Tuning a minibinder against SH3 domain-binding glutamic acid-rich-like protein

The target is SH3 domain-binding glutamic acid-rich-like protein, a small protein with a thioredoxin-like fold.

Target sequence: MTVTLFYASVSGNQEVKKQQQRIMMVLDGCNIPYNLVDICQSNEDKELMRKLVGDSKALPPQICNGNDYCGDFKAFENAVEMETLKQFLKLQ

The starting binder has 80 residues: MSFEERIKRAIEEYGENPDDYPYYIEDVQEYLKLRDKLRKKGMTDEEIRDRVKNNFFDGVSFSDIELFWFLIEEYIKENQ

Structure prediction before any mutation:
């Protein structure tokens, strides 16, 4: 059971880059272990992300725990604000 | 005019926020790292450009893709 952040190292979208950095900052600051998966390195990983999200047009960042979809940046930020981050990440 | 000022002007001329300069440079640097990796695997620059365009810029406007390639060219010139 492992938290995974699907992200794009080359995004062409500066808001996406800011969102990805914000997620990493928060997870690091909370000492929550996670894996990084760069969809720019592997089309198979991009397709996996989209399959887990259930949307063939889904864009990074996306957060999963194993095969369970947790949510996107907006849902992540809401969980941080409501102090429910570990529940959001399916860690409790 | 400094490199940073030239890049910020270009960002603004394409209708984007020049305060995002650090994020644009990070994207350029990450592209160049990927390009160098793919060159070592024997890919041509045309093949690399097509791969990045077709696989990595989902959801990015055409004008922002044009800005990206312009910034790549400027960055390479500055660092030669």
């Amino acid at each position: 059971m492992t938290v995974t952040l699907f992200y794009a190292s080359v995004s062409g979208n500066q808001e996406v880059k800011k969102q990805q950095q914000r997620i990493m900052m928060v997870l690091d600051g909370c000492n929550i272990p996670y894996n990084l998966v760069d969809i720019c390195q592997s089309n198979e990983d991009k397709e996996l992300m989209r399959k887990l999200v259930g949307d063939s047009k889904a864009l990074p960042p996306q957060i999963c725990n194993g095969n369970d979809y947790c949510g996107d940046f907006k849902a992540f930020e809401n969980a941080v604000e409501m102090e429910t981050l570990k529940q959001f990440l399916k860690l409790q | 005019m400094s490199f940073e000022e030239r890049i910020k002007r270009a960002i603004e001329e394409y209708g984007e926020n020049p305060d995002d300069y650090p994020y644009y440079i990070e994207d350029v640097q990450e592209y160049l790292k990927l390009r160098d990796k793919l060159r070592k695997k024997g890919m041509t620059d045309e093949e690399i450009r097509d791969r990045v365009k077709n696989n990595f810029f989902d959801g990015v406007s055409f004008s922002d893709i044009e800005l990206f390639w312009f910034l790549i060219e400027e960055y390479i010139k500055e660092n030669q």

The site has two main parts. One is the target's loop from Ser9 to Asn13, followed by a helix bearing Gln14, Lys17, Lys18 and Gln21. The other is a largely helical stretch from Ile39 to Arg50. All structures and outcomes here come from computation, with nothing measured at the bench. Each mutant is built on the best design so far and compared with it.

Problem: What does E26W+D27F do to the starting design?

Solution: The modelled interaction gets much weaker. In the binder's second helix, Glu26 originally hydrogen bonds to target Gln21, while Asp27 bonds to the backbone of target Ser11 and Gly12 and forms a salt bridge with Lys17. With two bulky aromatics replacing these acids, no reliable binding arrangement emerges.

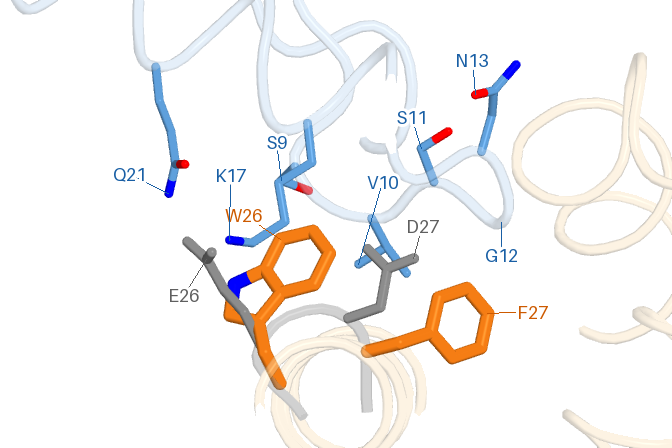
E26W+D27F near target Ser11, Gly12, Lys17 and Gln21, with old side chains gray, new ones orange and target residues blue. These views use one predicted model apiece and draw its polar contacts as dashes; the discussion ignores those that don't recur across predictions.

Problem: How does E26H fare alone?

Solution: Predicted binding is essentially unchanged, and the starting design stays. Binder His26 hydrogen bonds to target Lys17 instead of Gln21, suggesting that the glutamate's bond is replaceable.

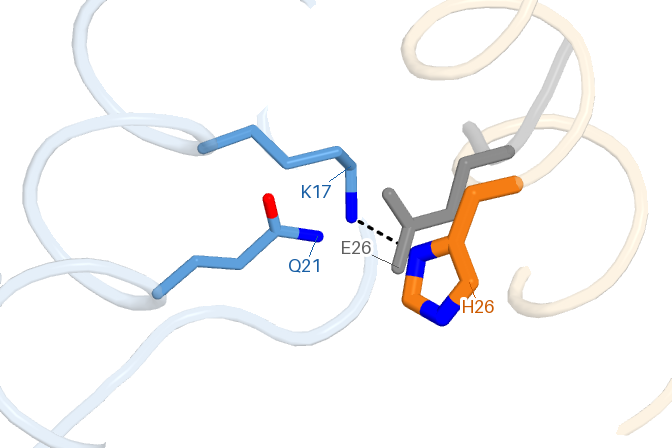
E26H beside target Lys17 and Gln21.

Problem: What about F56A, in the third helix?

Solution: It is predicted to boost binding and is carried forward. Binder Phe56 rests against target Cys40, which alanine only grazes, but binder Arg51 and Asn55 gain hydrogen bonds to target Asn43. Removing the ring may let this helix settle more favorably.

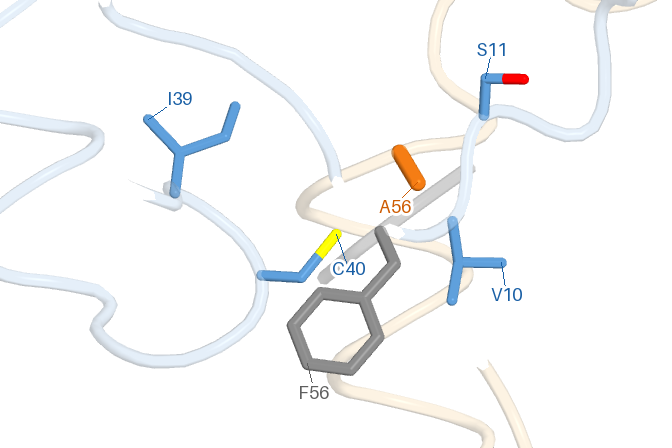
F56A with target Val10, Ser11, Ile39 and Cys40.

Problem: What happens on adding R51Y+F57L?

Solution: The modelled interaction gets much stronger, and both substitutions stay. Binder Arg51 bonds to target Asn43 and the Gln41 backbone, whereas Tyr51 bonds to the backbone of Cys40 and Ser42. Binder Leu57 only brushes the target loop where Phe57 packed, and binder Glu16 and Asn54 gain bonds to target Gln14 and Lys46, respectively. Tyrosine may suit this exposed backbone, though neither substitution can take sole credit.

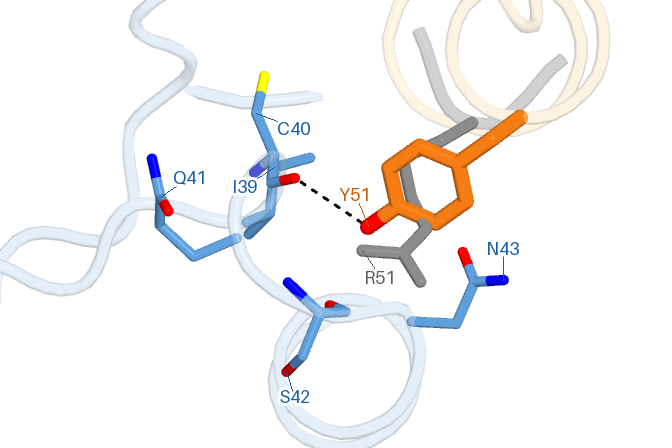
R51Y beside target Cys40, Gln41, Ser42 and Asn43.

Problem: Where does N55G+L57M lead?

Solution: Predicted binding falls sharply. Binder Met57 packs more fully against target Ser11 and Gly12, but Gly55 gives up the asparagine's hydrogen bonds to target Ile39, Asn43 and Lys46. That loss probably outweighs the packing, and glycine may also loosen the helix.

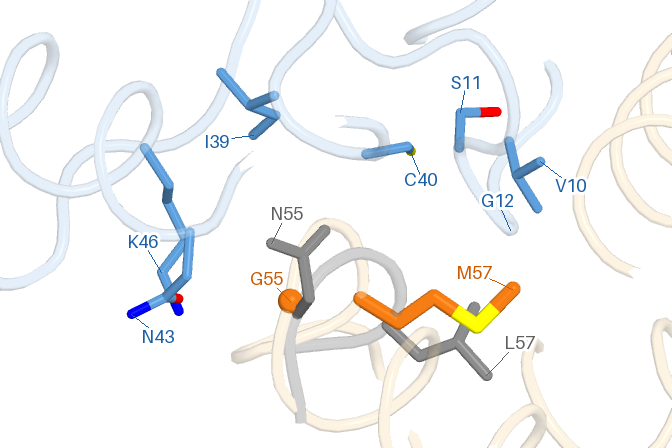
N55G+L57M with target Ser11, Gly12, Ile39, Asn43 and Lys46.

Problem: What is the effect of D20S+D27A+A56T?

Solution: It is predicted to diminish binding greatly, and the binder cannot be placed with confidence. Binder Asp20 and Asp27 had formed salt bridges with target Lys18 and Lys17, and binder Ala56 had sat against target Val10. Losing both acids is a plausible cause, although the larger threonine could contribute.

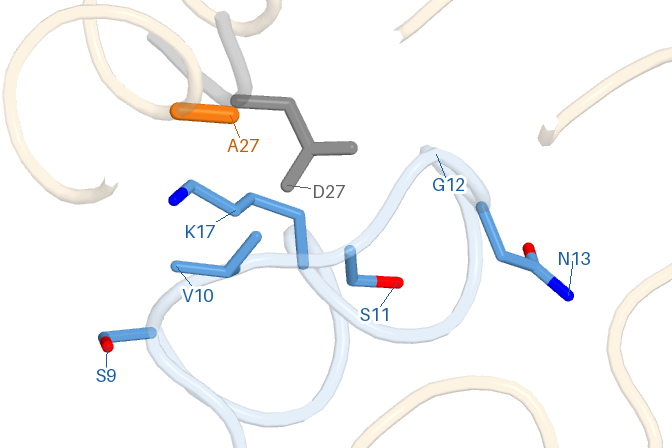
D27A near target Ser11, Gly12 and Lys17.

Problem: How does Y31M+F62E+I72V compare?

Solution: The modelled interaction gets stronger, so all three are kept. Binder Met31 lies against target Val10 as the tyrosine did, and binder Phe68 gains contact with target Gly12. Positions 62 and 72, in the binder's fourth helix, make no lasting target contact before or after. The contacts do not clearly explain the gain.

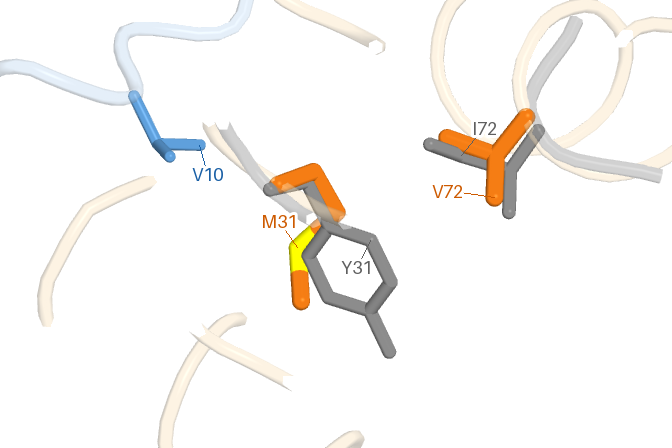
Y31M+I72V with target Val10.

Problem: What does Y51T do by itself?

Solution: Predicted binding drops steeply. Binder Thr51 hardly reaches target Cys40, losing the tyrosine's two bonds to the backbone, and binder Asn55 loses its bonds to target Ile39 and Asn43. Threonine also carries a hydroxyl, so tyrosine's reach is probably what matters.

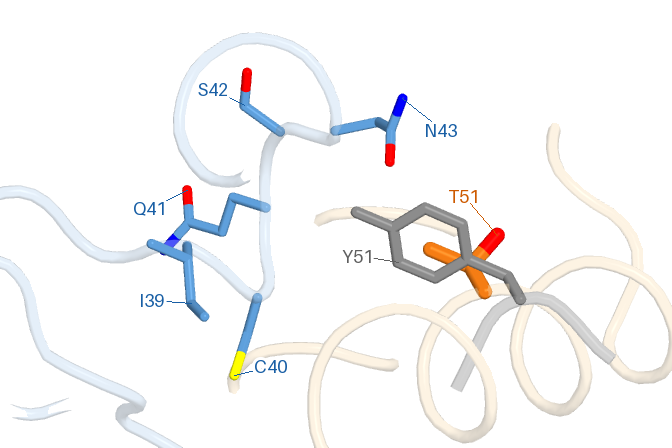
Y51T beside target Ile39, Cys40, Ser42 and Asn43.

Problem: What follows from Y24Q+E30V+L34F?

Solution: The modelled interaction becomes far weaker, with no dependable placement. Beforehand, binder Tyr24 packs against and hydrogen bonds to target Gln14, binder Glu30 meets target Ser9, and binder Leu34 makes only glancing contact. All three lie on the second helix, and their effects cannot be separated.

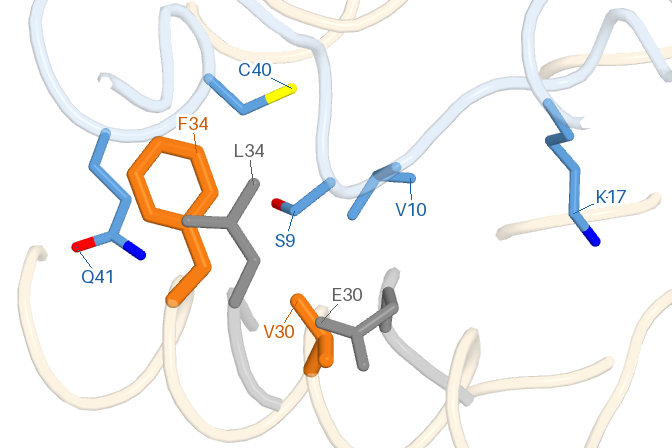
E30V+L34F near target Ser9, Val10, Cys40 and Gln41.

Problem: How does the design respond to D27L+M31T?

Solution: The pair is predicted to diminish binding greatly. Binder Leu27 touches target Val10 and Ser11 but cannot reproduce aspartate's bonds to the loop backbone or its salt bridge with Lys17. Binder Thr31 keeps little of methionine's contact with target Val10. Greasy packing seems a poor substitute for the polar anchor, though either substitution may hurt.

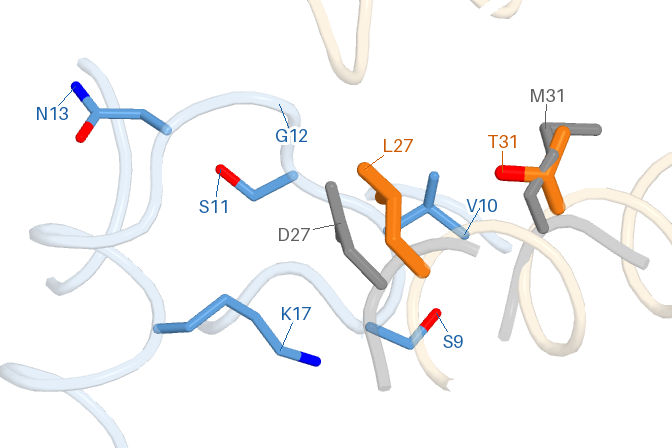
D27L+M31T with target Val10, Ser11, Gly12 and Lys17.

Problem: What about D27E+E30K+L57P?

Solution: Predicted binding is much weaker, and no convincing complex forms. Binder Glu27 keeps aspartate's charge but may be too long for the same bonds to the target loop. The mutant also reverses the binder's charge beside target Ser9 and puts proline in a helix, so the cause remains open.

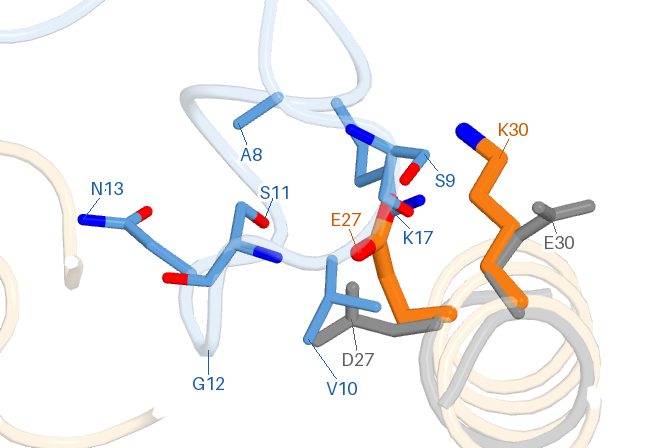
D27E+E30K overlaid on the earlier design's pose, near target Ser9, Ser11, Gly12 and Lys17.

Problem: What comes of Y24N+Y51H?

Solution: The modelled interaction weakens greatly, and the binder shifts position. Binder Asn24 loses the tyrosine's hold on target Gln14, while binder His51 keeps the bond to the target backbone at Cys40 but not at Ser42. The shorter side chains appear to loosen both parts of the site at once.

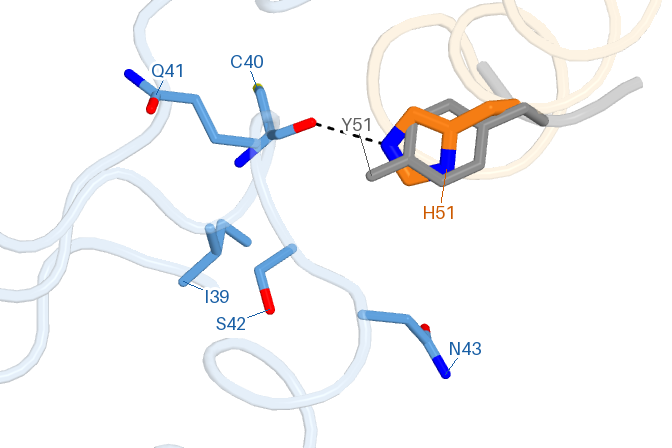
Y51H beside target Cys40, Gln41 and Ser42.

Problem: How does Y23H+N55G perform?

Solution: It brings a large loss in predicted binding. Binder Tyr23 spans target Gln14, Lys17 and Lys18 and bonds to Gln21, whereas histidine retains only Lys18. Binder Gly55 again sheds the asparagine's hydrogen bonds. Both glycine mutants fare poorly, which points to a role for Asn55 without isolating it.

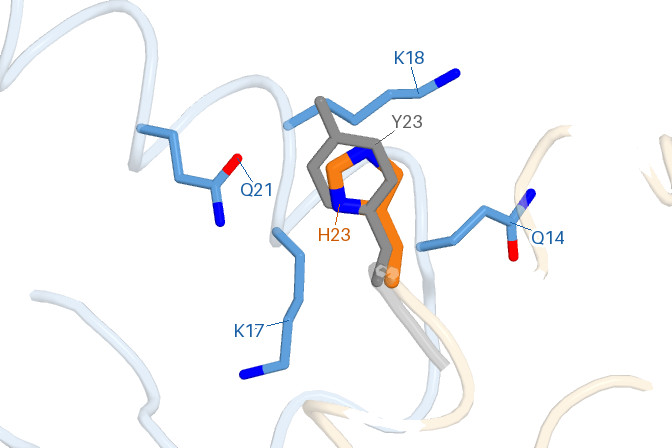
Y23H with target Gln14, Lys17, Lys18 and Gln21.

Problem: What does Y23L+L34Q change?

Solution: The modelled interaction gets weaker. Binder Leu23 still packs against target Gln14 and Lys18 but loses Lys17 and Gln21. Binder Gln34 adds a bond to the backbone of target Cys40, which leucine only skimmed. That apparently fails to compensate, especially as binder Glu16 and Tyr24 lose their bonds to target Gln14.

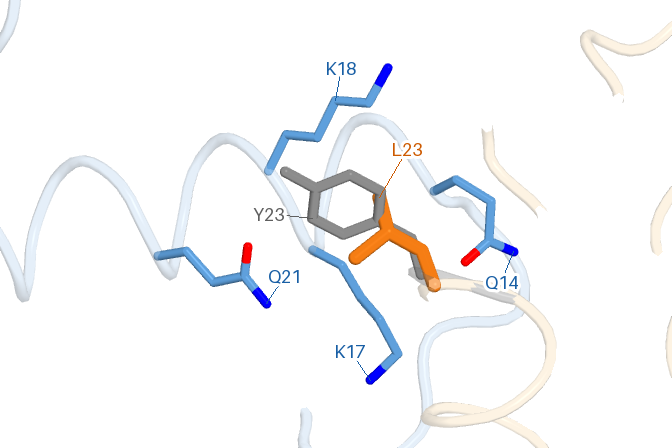
Y23L beside target Gln14, Lys17, Lys18 and Gln21.

Problem: What does E30K+F68N do?

Solution: The modelled interaction gets much weaker, with no trustworthy arrangement. Binder Phe68 had covered target Val10 and Gly12, and binder Glu30 had met target Ser9. Asparagine offers less nonpolar surface, and the new lysine may be repelled by target Lys17, so either could be responsible.

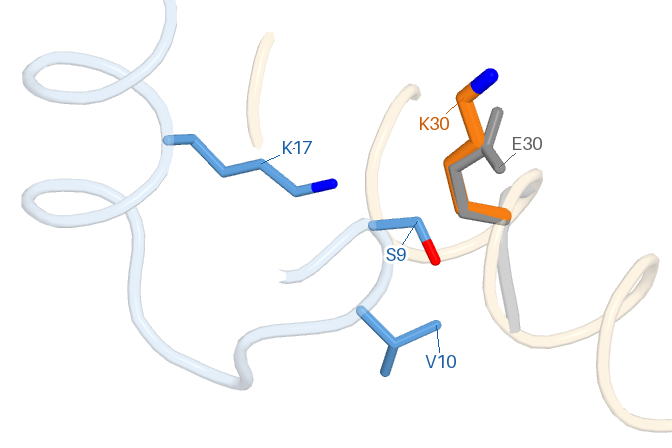
E30K overlaid on the earlier design's pose, near target Ser9, Val10 and Lys17.

Problem: What happens with Y23T+L57V?

Solution: It is predicted to diminish binding sharply. Binder Thr23 trades the tyrosine's broad contact for a hydrogen bond to target Gln14, while binder Glu16 and Asp20 lose contacts with that same residue. Binder Val57, like leucine, only grazes the target loop, so the missing ring is the likelier cause.

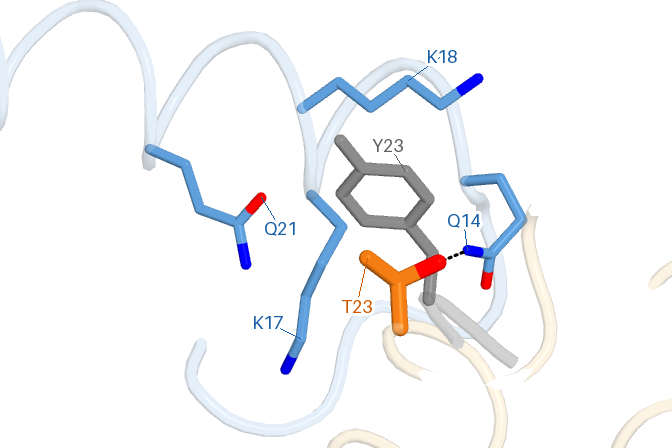
Y23T with target Gln14, Lys17, Lys18 and Gln21.

The best design overall carries Y31M+R51Y+F56A+F57L+F62E+I72V. Its interface is modelled with confidence, and its predicted binding is much stronger than that of the starting design.

Final sequence: MSFEERIKRAIEEYGENPDDYPYYIEDVQEMLKLRDKLRKKGMTDEEIRDYVKNNALDGVSESDIELFWFLVEEYIKENQ

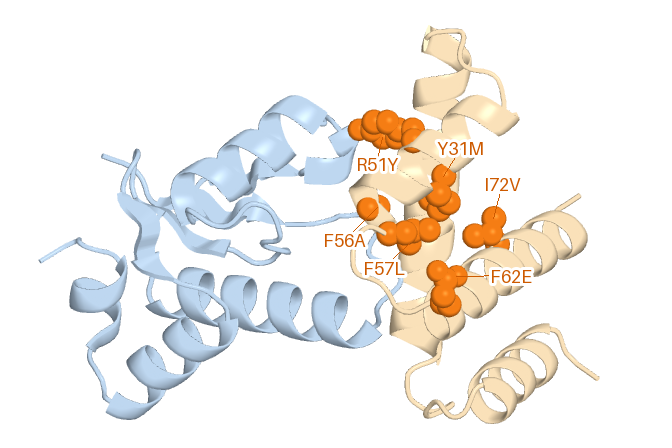
The final complex, with the target pale blue, the binder pale orange and side chains that differ from the start as orange spheres.

So what does this target want from a binder? At its loop, the predictions favor a short acid, binder Asp27, that bonds to the backbone of target Ser11 and Gly12 while pairing with Lys17. Nonpolar binder residues Met31, Ala56 and Phe68 surround target Val10, with alanine preferred to phenylalanine at 56. Along the adjoining target helix, binder Tyr23 and Tyr24 combine broad packing with hydrogen bonds.

On the other part of the site, the predictions favor binder Tyr51 and Asn55, which reach exposed target backbone. Binder Asp20 and Asp58 add salt bridges, the first to target Lys18 and the second to Lys46 and Arg50.

The clearest thing to avoid is shortening binder Tyr51. Mutants that replace binder Asp27 or Glu30, replace the aromatic residues at 23, 24 or 68, or put glycine at 55 are also predicted to bind less well, though that evidence comes from combined substitutions.